The starting design is a 67-residue minibinder that lays its second and third helices against a C2 domain-containing protein from flowering plants (Mesangiospermae). The target chain shown may be just one domain of that protein.

Target: MSSPTRTPPSLGGRSPMSMMENLLGLLRIRVKRGVNLAVRDVRSSDPYVVVKMAKQKLKTRVIKKDVNPEWNEDLTLSVSDPSIPVKLTVYDHDTFSKDDKMGDAEFDIKPFIEALKMNLQGLPSGTVITRVQPSRQNCLVEESCVIWSEDRVVQDMCLRLRNVECGEVEIQLQWINLPGSKGL

Starting binder: QSFKDKLTSENRAIFNLLAEAYKEYAEKGLFEEKFEEFYNATAEYFEEEGIDKDELLKEIEKYVKEQ

Computed backbone of the complex, before any changes:
């Protein structure tokens, strides 16, 4: 403890932590790969992905000189309000100058969360629970299905990057239940 | 920072939640019971990575102090 004499007394639980009371669980976002990402440094780029949701900000490692990077890296968010969109931005890392943006996207996790709330069991692996269509209001390149696979719900997404001349990012959503949380 | 880098992505998320709860507890002197409940409920996940409860608490305190 940075302040042993300030160890709070046992307060009897009068005011529980709001964070745990509203916490639904953890969203694992596998950032799989970028596809045909924009060039920002001579003939290539050193891309990494930043994911934001509410006040949370997470980033992948940098992959040098690759406009088709395969990160396959998990970024895990805590989720209390599923109505908040997840924002994704790709950057070009530069050691000696400010990192340039290589486009951005956002996605809605509500269809994924609603599928989880169905609490389906005993379905064959590969069963489609719901389908999310590309539209002018989202960044989906193609239909994204929420699927029951290997005793869990997953959703793959291919996101078209905005504010850039080209590029897509492929991700997969998974859910992790957490003891001590409100749950779904 | 180097401690968090050794964690799985899930345990980094849990650690961040613990750190936020600890900071509120330390700054306001309230909610000790709920911090302890969450800390105890999640300690097993860290033990699976070879981090015991005492080490976890020390790292939470260190991280919050450095913020």
């Amino acid at each position: 403890m940075s302040s042993p004499t300030r160890t709070p007394p046992s307060l009897g639980g009068r005011s529980p932590m709001s964070m745990m009371e509203n916490l639904l669980g953890l969203l694992r976002i596998r950032v799989k790969r970028g596809v045909n990402l924009a060039v920002r440094d001579v003939r290539s780029s050193d891309p990494y992905v930043v994911v934001k949701m509410a006040k949370q900000k997470l980033k992948t490692r940098v992959i040098k000189k690759d406009v088709n990077p395969e990160w396959n890296e998990d970024l895990t968010l805590s989720v209390s309000d599923p109505s908040i969109p997840v924002k994704l931005t790709v950057y070009d890392h530069d050691t000696f100058s400010k990192d340039d943006k290589m486009g951005d996207a956002e996605f809605d996790i509500k269809p994924f969360i609603e599928a989880l709330k169905m609490n389906l069991q005993g379905l064959p692996s590969g069963t489609v629970i719901t389908r999310v269509q590309p539209s002018r209001q989202n960044c989906l390149v193609e239909e994204s299905c929420v699927i029951w696979s290997e005793d869990r719900v997953v959703q793959d997404m291919c996101l078209r990057l905005r504010n850039v001349e080209c590029g897509e990012v492929e991700i997969q959503l998974q859910w992790i239940n957490l003891p001590g949380s409100k749950g779904l | 920072q180097s401690f968090k880098d050794k964690l799985t992505s899930e345990n980094r998320a849990i650690f961040n939640l613990l750190a936020e709860a600890y900071k509120e507890y330390a700054e306001k002197g309230l909610f000790e019971e709920k911090f302890e409940e969450f800390y105890n409920a999640t300690a097993e996940y860290f033990e699976e990575e070879g981090i015991d409860k005492d080490e976890l608490l020390k790292e939470i305190e260190k991280y919050v102090k450095e913020q």

Binder helix 2 crosses the target's strands, with S9 at D74 and T76, E10 at R28, and A13 on L26 and T76. From helix 3, the binder's F38 and Y45 reach the target loop carrying L178 and P179, and F38 also meets M20 in a short target helix.

Every structure and every change in binding here is computed, and none is measured. Each variant is compared with the parent, the best design up to that point.

## Y25W

Problem: Binder Y25, in helix 2, has no lasting contact with the target. Does Y25W give a stronger predicted binder, a weaker one, or no change?

Solution: No real change. The larger ring reaches the target's P8 and the binder shifts, but this contact near the chain's end seems to add little. Y25 stays.

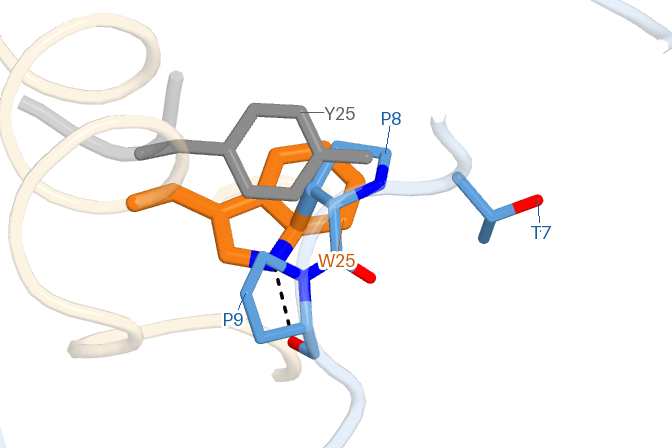
Y25W near target T7, P8 and P9, with the old side chain gray, the new one orange and target residues blue. These views use one predicted model apiece and draw its polar contacts as dashes; the text counts only contacts that most of the models share.

## L30T

Problem: Binder L30 lies in the loop between helices 2 and 3, without a consistent target contact. What is L30T likely to do to binding?

Solution: Likely enhance it, and this variant becomes the parent. Threonine makes no consistent contact either, so the interface offers no explanation. A small polar residue may simply suit this loop better.

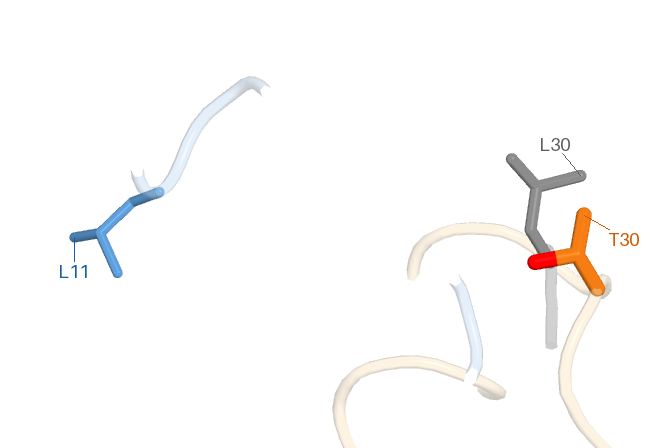
L30T with target L11.

## E10S

Problem: Binder E10, in helix 2, forms a salt bridge with the target's R28 and rests on I176, but also lies near the like-charged D74. How does E10S affect modelled recognition of the target?

Solution: Recognition looks essentially the same, so E10 stays. Serine only grazes the target's L26, R28, T76 and I176. Perhaps losing the attraction and the repulsion together leaves things even.

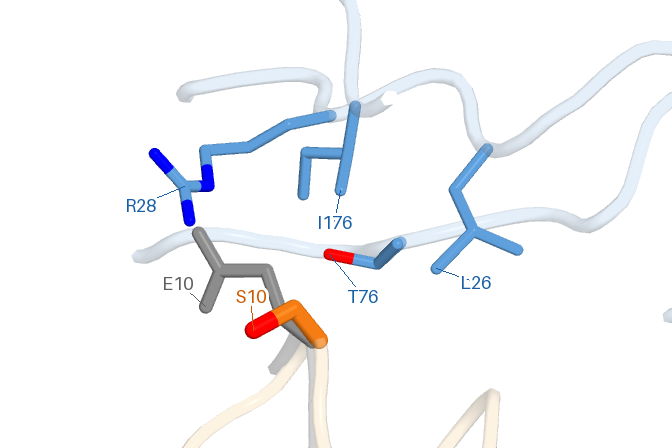
E10S among target L26, R28, T76 and I176.

## F31M

Problem: Binder F31, in the loop, meets the target's M17 in the starting design but holds no regular contact in the parent. Does F31M leave predicted binding better or worse?

Solution: Neither; it looks about equal, and F31 stays. Methionine also finds no regular partner. Binder E20 leaves target M19 and binder K34 loses a salt bridge to target E21, at little apparent cost.

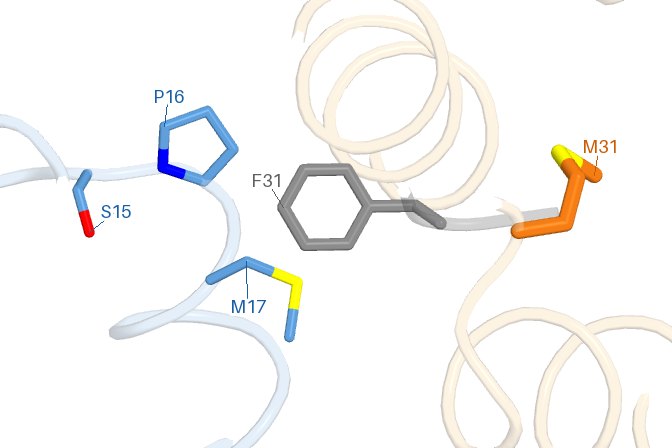
F31M near target S15, P16 and M17.

## S9H

Problem: Binder S9, in helix 2, sits against the target's D74 and hydrogen-bonds to T76. Where does S9H belong: stronger, weaker or unchanged in predicted binding?

Solution: Much weaker, so S9 stays. Histidine still touches D74 and bonds to its backbone, but the T76 bond is gone, and binder A41 loses target P179. The ring is probably too large to take the place of serine's short hydroxyl group.

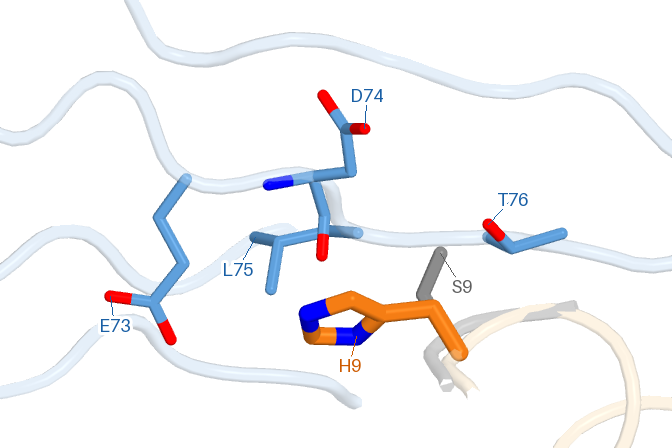
S9H beside target E73, D74, L75 and T76.

## Y45I

Problem: Binder Y45, in helix 3, lies against the target's P179. What should we expect Y45I to do to binding?

Solution: Likely nothing, and Y45 is kept. Isoleucine still covers P179, while the binder shifts and its F38 picks up target L23. A nonpolar surface appears to be enough here, aromatic or not.

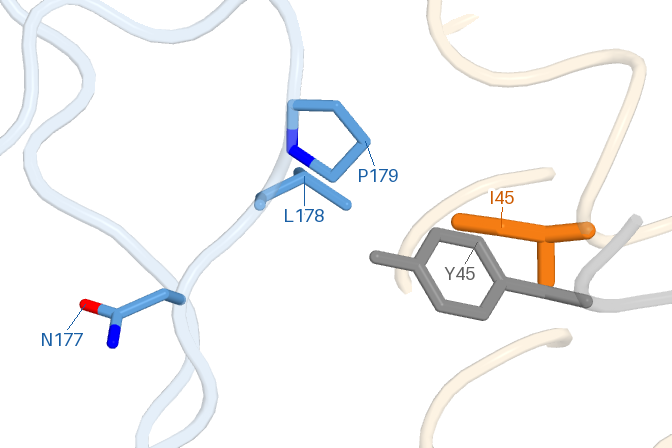
Y45I beside target N177, L178 and P179.

## S9Q

Problem: Return to binder S9, with its D74 contact and T76 hydrogen bond. What does the flexible amide of S9Q do to predicted recognition?

Solution: Recognition suffers badly, and serine remains. Glutamine bonds to the backbone of T76 instead, and the binder moves, taking its A13 off T76. New contacts from binder E10 to T76 and binder F38 to L23 do not compensate. The longer side chain plausibly spoils a close fit against the strand.

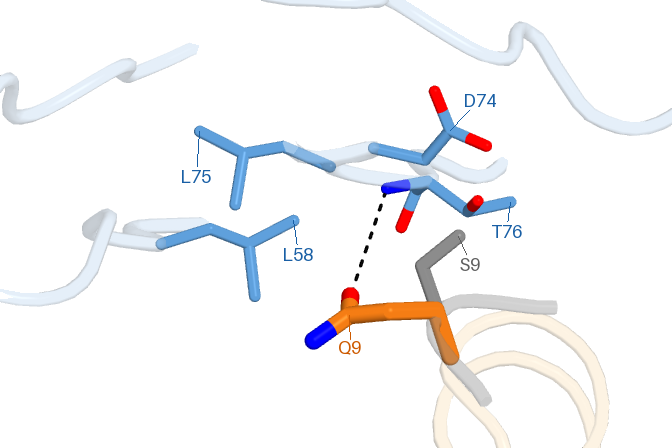
S9Q with target L58, D74, L75 and T76.

## F38H

Problem: Binder F38, in helix 3, nestles against the target's M20 and L178. Is F38H predicted to bind better or worse than the parent?

Solution: Worse, so F38 stays. Histidine keeps M20 and hydrogen-bonds to the target's S18, but loses L178. The binder shifts, and its A41 leaves P179. A polar ring seems a poor bridge between two greasy side chains.

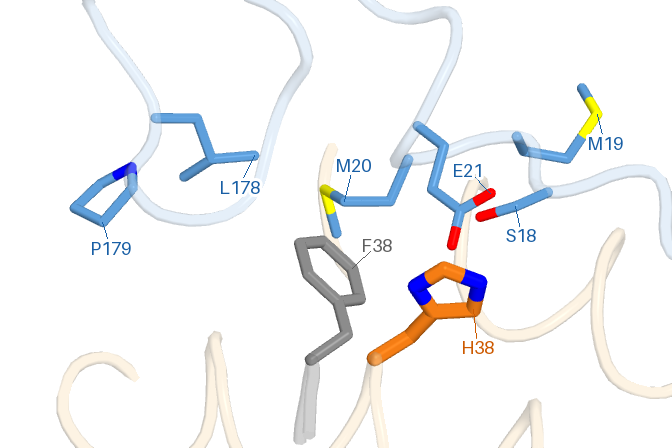
F38H among target S18, M20, L178 and P179.

## E10W

Problem: Binder E10 pairs with the target's R28, touches I176 and lies close to D74. Is the computed binding of E10W stronger, weaker or unchanged?

Solution: Far weaker, and the variant is dropped. Tryptophan lies on L26 and I176 with no bridge to R28, and binder K34 loses target E21. Serine gives up the R28 bridge harmlessly, so the bulky, rigid ring is the likelier trouble.

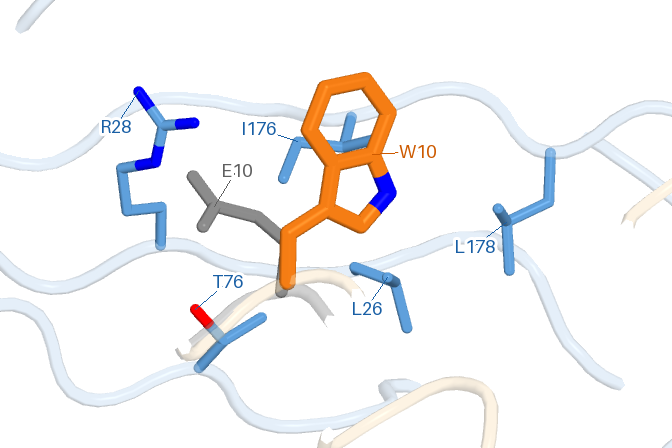
E10W among target L26, R28, T76, I176 and L178.

## T42I

Problem: Binder T42, in helix 3, only brushes the target's P179. What is the likely effect of T42I on binding?

Solution: It likely diminishes it, so T42 stays. Isoleucine does no more than brush P179 either. The binder shifts, parting its A41 from P179 and its K34 from target E21, so the extra bulk may disturb how the helix sits.

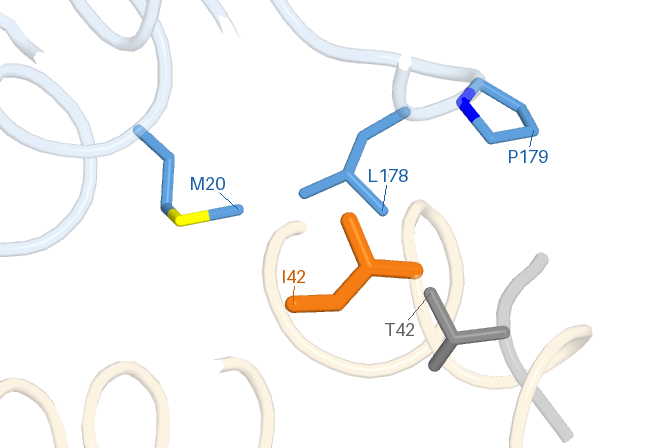
T42I near target M20, L178 and P179.

## E10R

Problem: E10R reverses the charge of the binder residue that pairs with target R28, touches I176 and neighbours D74. How does modelled recognition respond?

Solution: Recognition improves, and this is the new parent. Arginine keeps only the I176 contact, and binder K34 loses its bridge to target E21. Relief of the repulsion from D74 may help, but serine and tryptophan remove that too, so the contacts do not fully explain the gain.

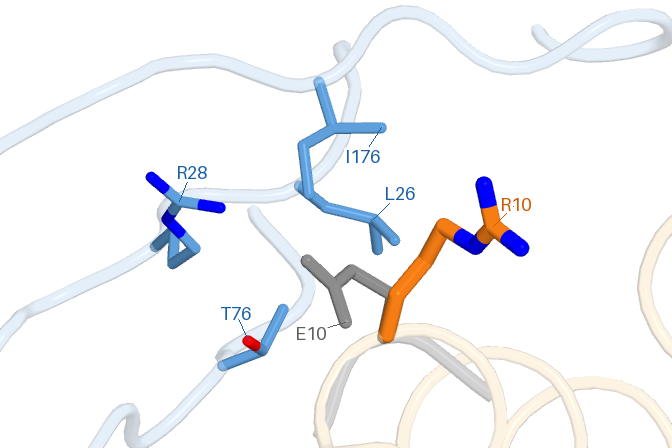
E10R among target L26, R28, T76 and I176.

## L17D/T30V/K34R/F35M

Problem: Binder L17, in helix 2, touches the target's M19, L23 and S78, while T30 in the loop has no settled partner. In helix 3, K34 rests on target M17 and F35 skims it. Does L17D/T30V/K34R/F35M leave predicted binding better or worse?

Solution: Far worse, with no reliable placement on the target, and the parent stands. Putting aspartate's charge into a largely nonpolar patch is a natural suspect, but none of the replacements is tested alone.

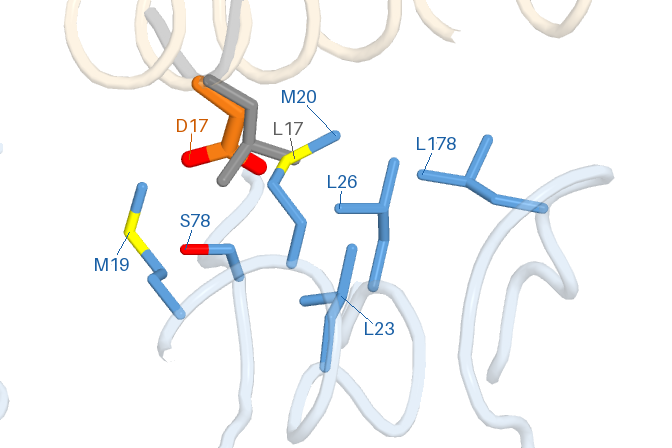
L17D, with the variant laid onto the parent's pose, near target M19, M20, L23, L26, S78 and L178.

## S9K

Problem: Binder S9 touches D74 and bonds to T76, next to the target's acidic E73. Does S9K make a stronger predicted binder, a weaker one, or neither?

Solution: A much weaker one, so S9 is retained. Lysine forms a salt bridge with E73 and bonds to the D74 backbone, yet the T76 bond disappears, the binder shifts and its A13 leaves T76. As with histidine and glutamine, new polar contacts seem unable to replace serine's compact fit.

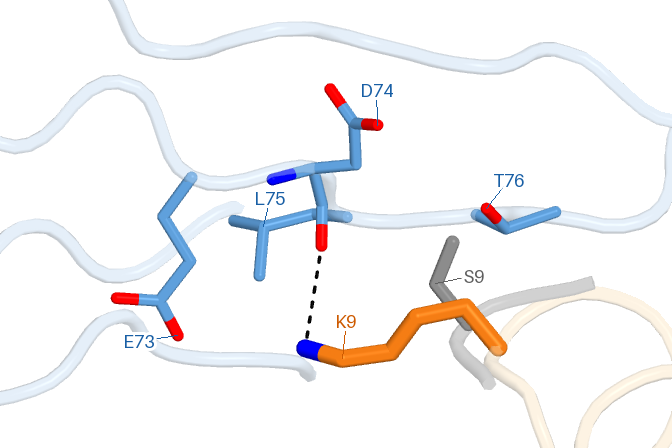
S9K beside target E73, D74, L75 and T76.

## Y45Q

Problem: Binder Y45 still covers the target's P179. What is Y45Q likely to do to binding?

Solution: Likely diminish it, and Y45 stays. Glutamine holds no lasting contact with the target. Since isoleucine is tolerated here, the loss probably reflects missing nonpolar cover for the proline.

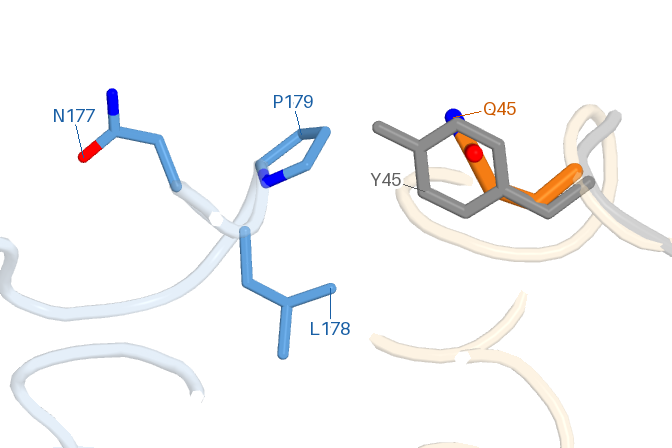
Y45Q beside target N177, L178 and P179.

## R10D/A21M/A41L/Y45F

Problem: In binder helix 2, R10 touches the target's I176, and A21 touches M17 and M20. In helix 3, A41 and Y45 both meet P179. What does R10D/A21M/A41L/Y45F do to predicted recognition?

Solution: Recognition improves, and all four replacements enter the parent. The binder shifts, and D10 forms a salt bridge with R28 and a hydrogen bond to T76. M21 rests on M20, with L41 and F45 on P179. A short acid at the strands and more nonpolar surface elsewhere could both help, but the credit cannot be divided.

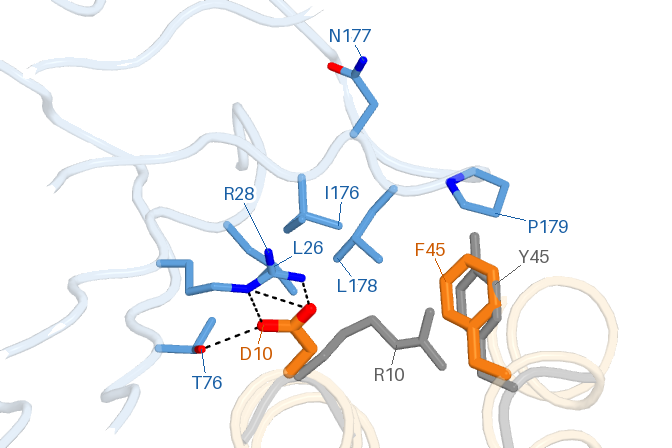
R10D and Y45F with target L26, R28, T76 and I176 to P179.

## K28Q

Problem: Binder K28, in helix 2, has no persistent target contact. Is K28Q expected to bind better or worse than the parent?

Solution: Neither; predicted binding is about equal, and K28 stays. Glutamine also remains clear of the target, which probably explains why the lost charge matters so little.

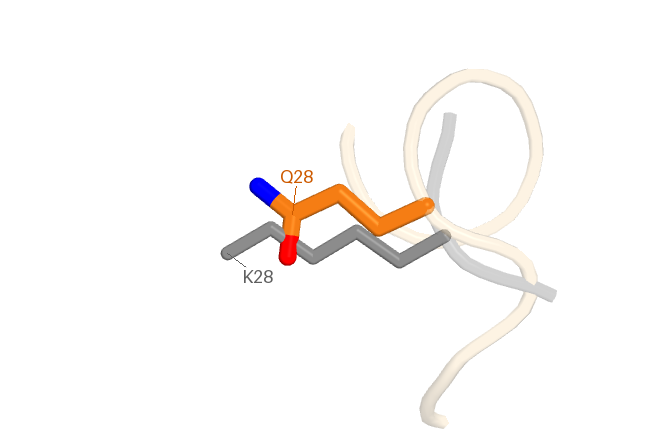
K28Q, with no target residue close enough to draw.

## D10E/A13G/F38N/L41Q

Problem: Binder D10 engages the target's R28 and T76, A13 sits on L26 and T76, F38 spans M20 and L178, and L41 meets P179. Is D10E/A13G/F38N/L41Q stronger, weaker or unchanged in computed binding?

Solution: Far weaker, with no dependable bound arrangement, so it is set aside. Glycine can loosen a helix, and the two amides remove nonpolar surface. F38N echoes the setback with F38H, but no single replacement can be blamed.

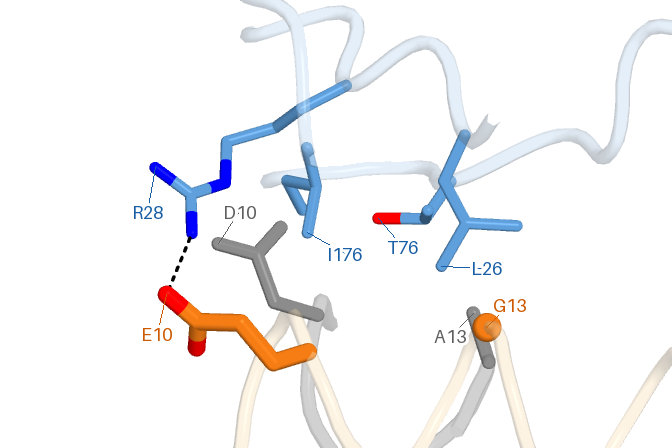
D10E and A13G with target L26, R28, T76 and I176.

## L17I

Problem: In the present parent, binder L17 rests on the target's S78. What is L17I likely to do to binding?

Solution: Likely nothing, and L17 is kept. The binder shifts, but isoleucine preserves the S78 contact, suggesting that either branched nonpolar side chain fits.

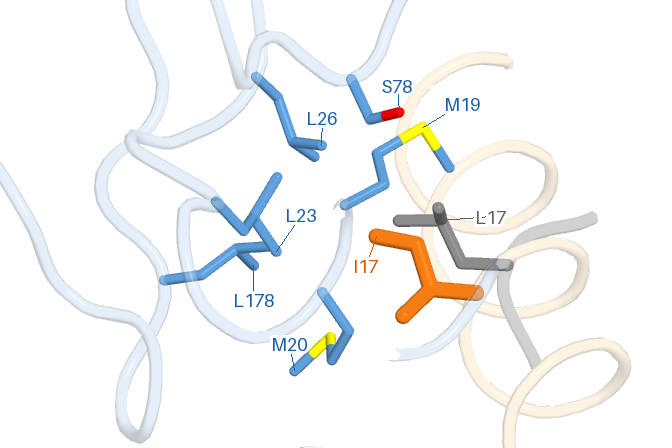
L17I near target M19, M20, L23, L26, S78 and L178.

## The resulting design

The best design carries E10D/A21M/L30T/A41L/Y45F relative to the start. It is predicted to bind far better than the starting design, and its interface is modelled with confidence.

Final binder: QSFKDKLTSDNRAIFNLLAEMYKEYAEKGTFEEKFEEFYNLTAEFFEEEGIDKDELLKEIEKYVKEQ

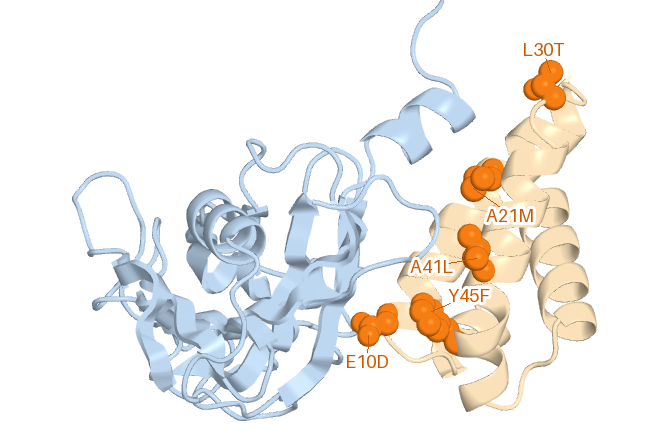
The whole final complex, with the target pale blue, the binder pale orange and side chains that differ from the start as orange spheres.

## What this target wants

At the target's strands, the predictions favor serine at binder position 9, tucked against D74 and bonded to T76. Histidine, glutamine and lysine all cost heavily there. Nearby, binder A13 and I14 cover target L26, although neither is tested alone. Position 10 is more forgiving: the best design uses aspartate to reach R28 and T76, but arginine improves on glutamate without that salt bridge, and only tryptophan fails as a single replacement.

Across the rest of the interface, the predictions favor nonpolar side chains. Binder F38 spans target M20 and L178, leucine or isoleucine at 17 meets S78, and tyrosine, isoleucine or phenylalanine at 45 covers P179. Binder M21 on M20 and L41 on P179 fit this picture, though they arrive as part of a group. Away from the interface, threonine is preferred to leucine at 30.

The predictions argue against larger residues at binder position 9, tryptophan at 10, histidine at 38, isoleucine at 42 and glutamine at 45. Here a new hydrogen bond or salt bridge does not appear to repay the loss of a snug fit.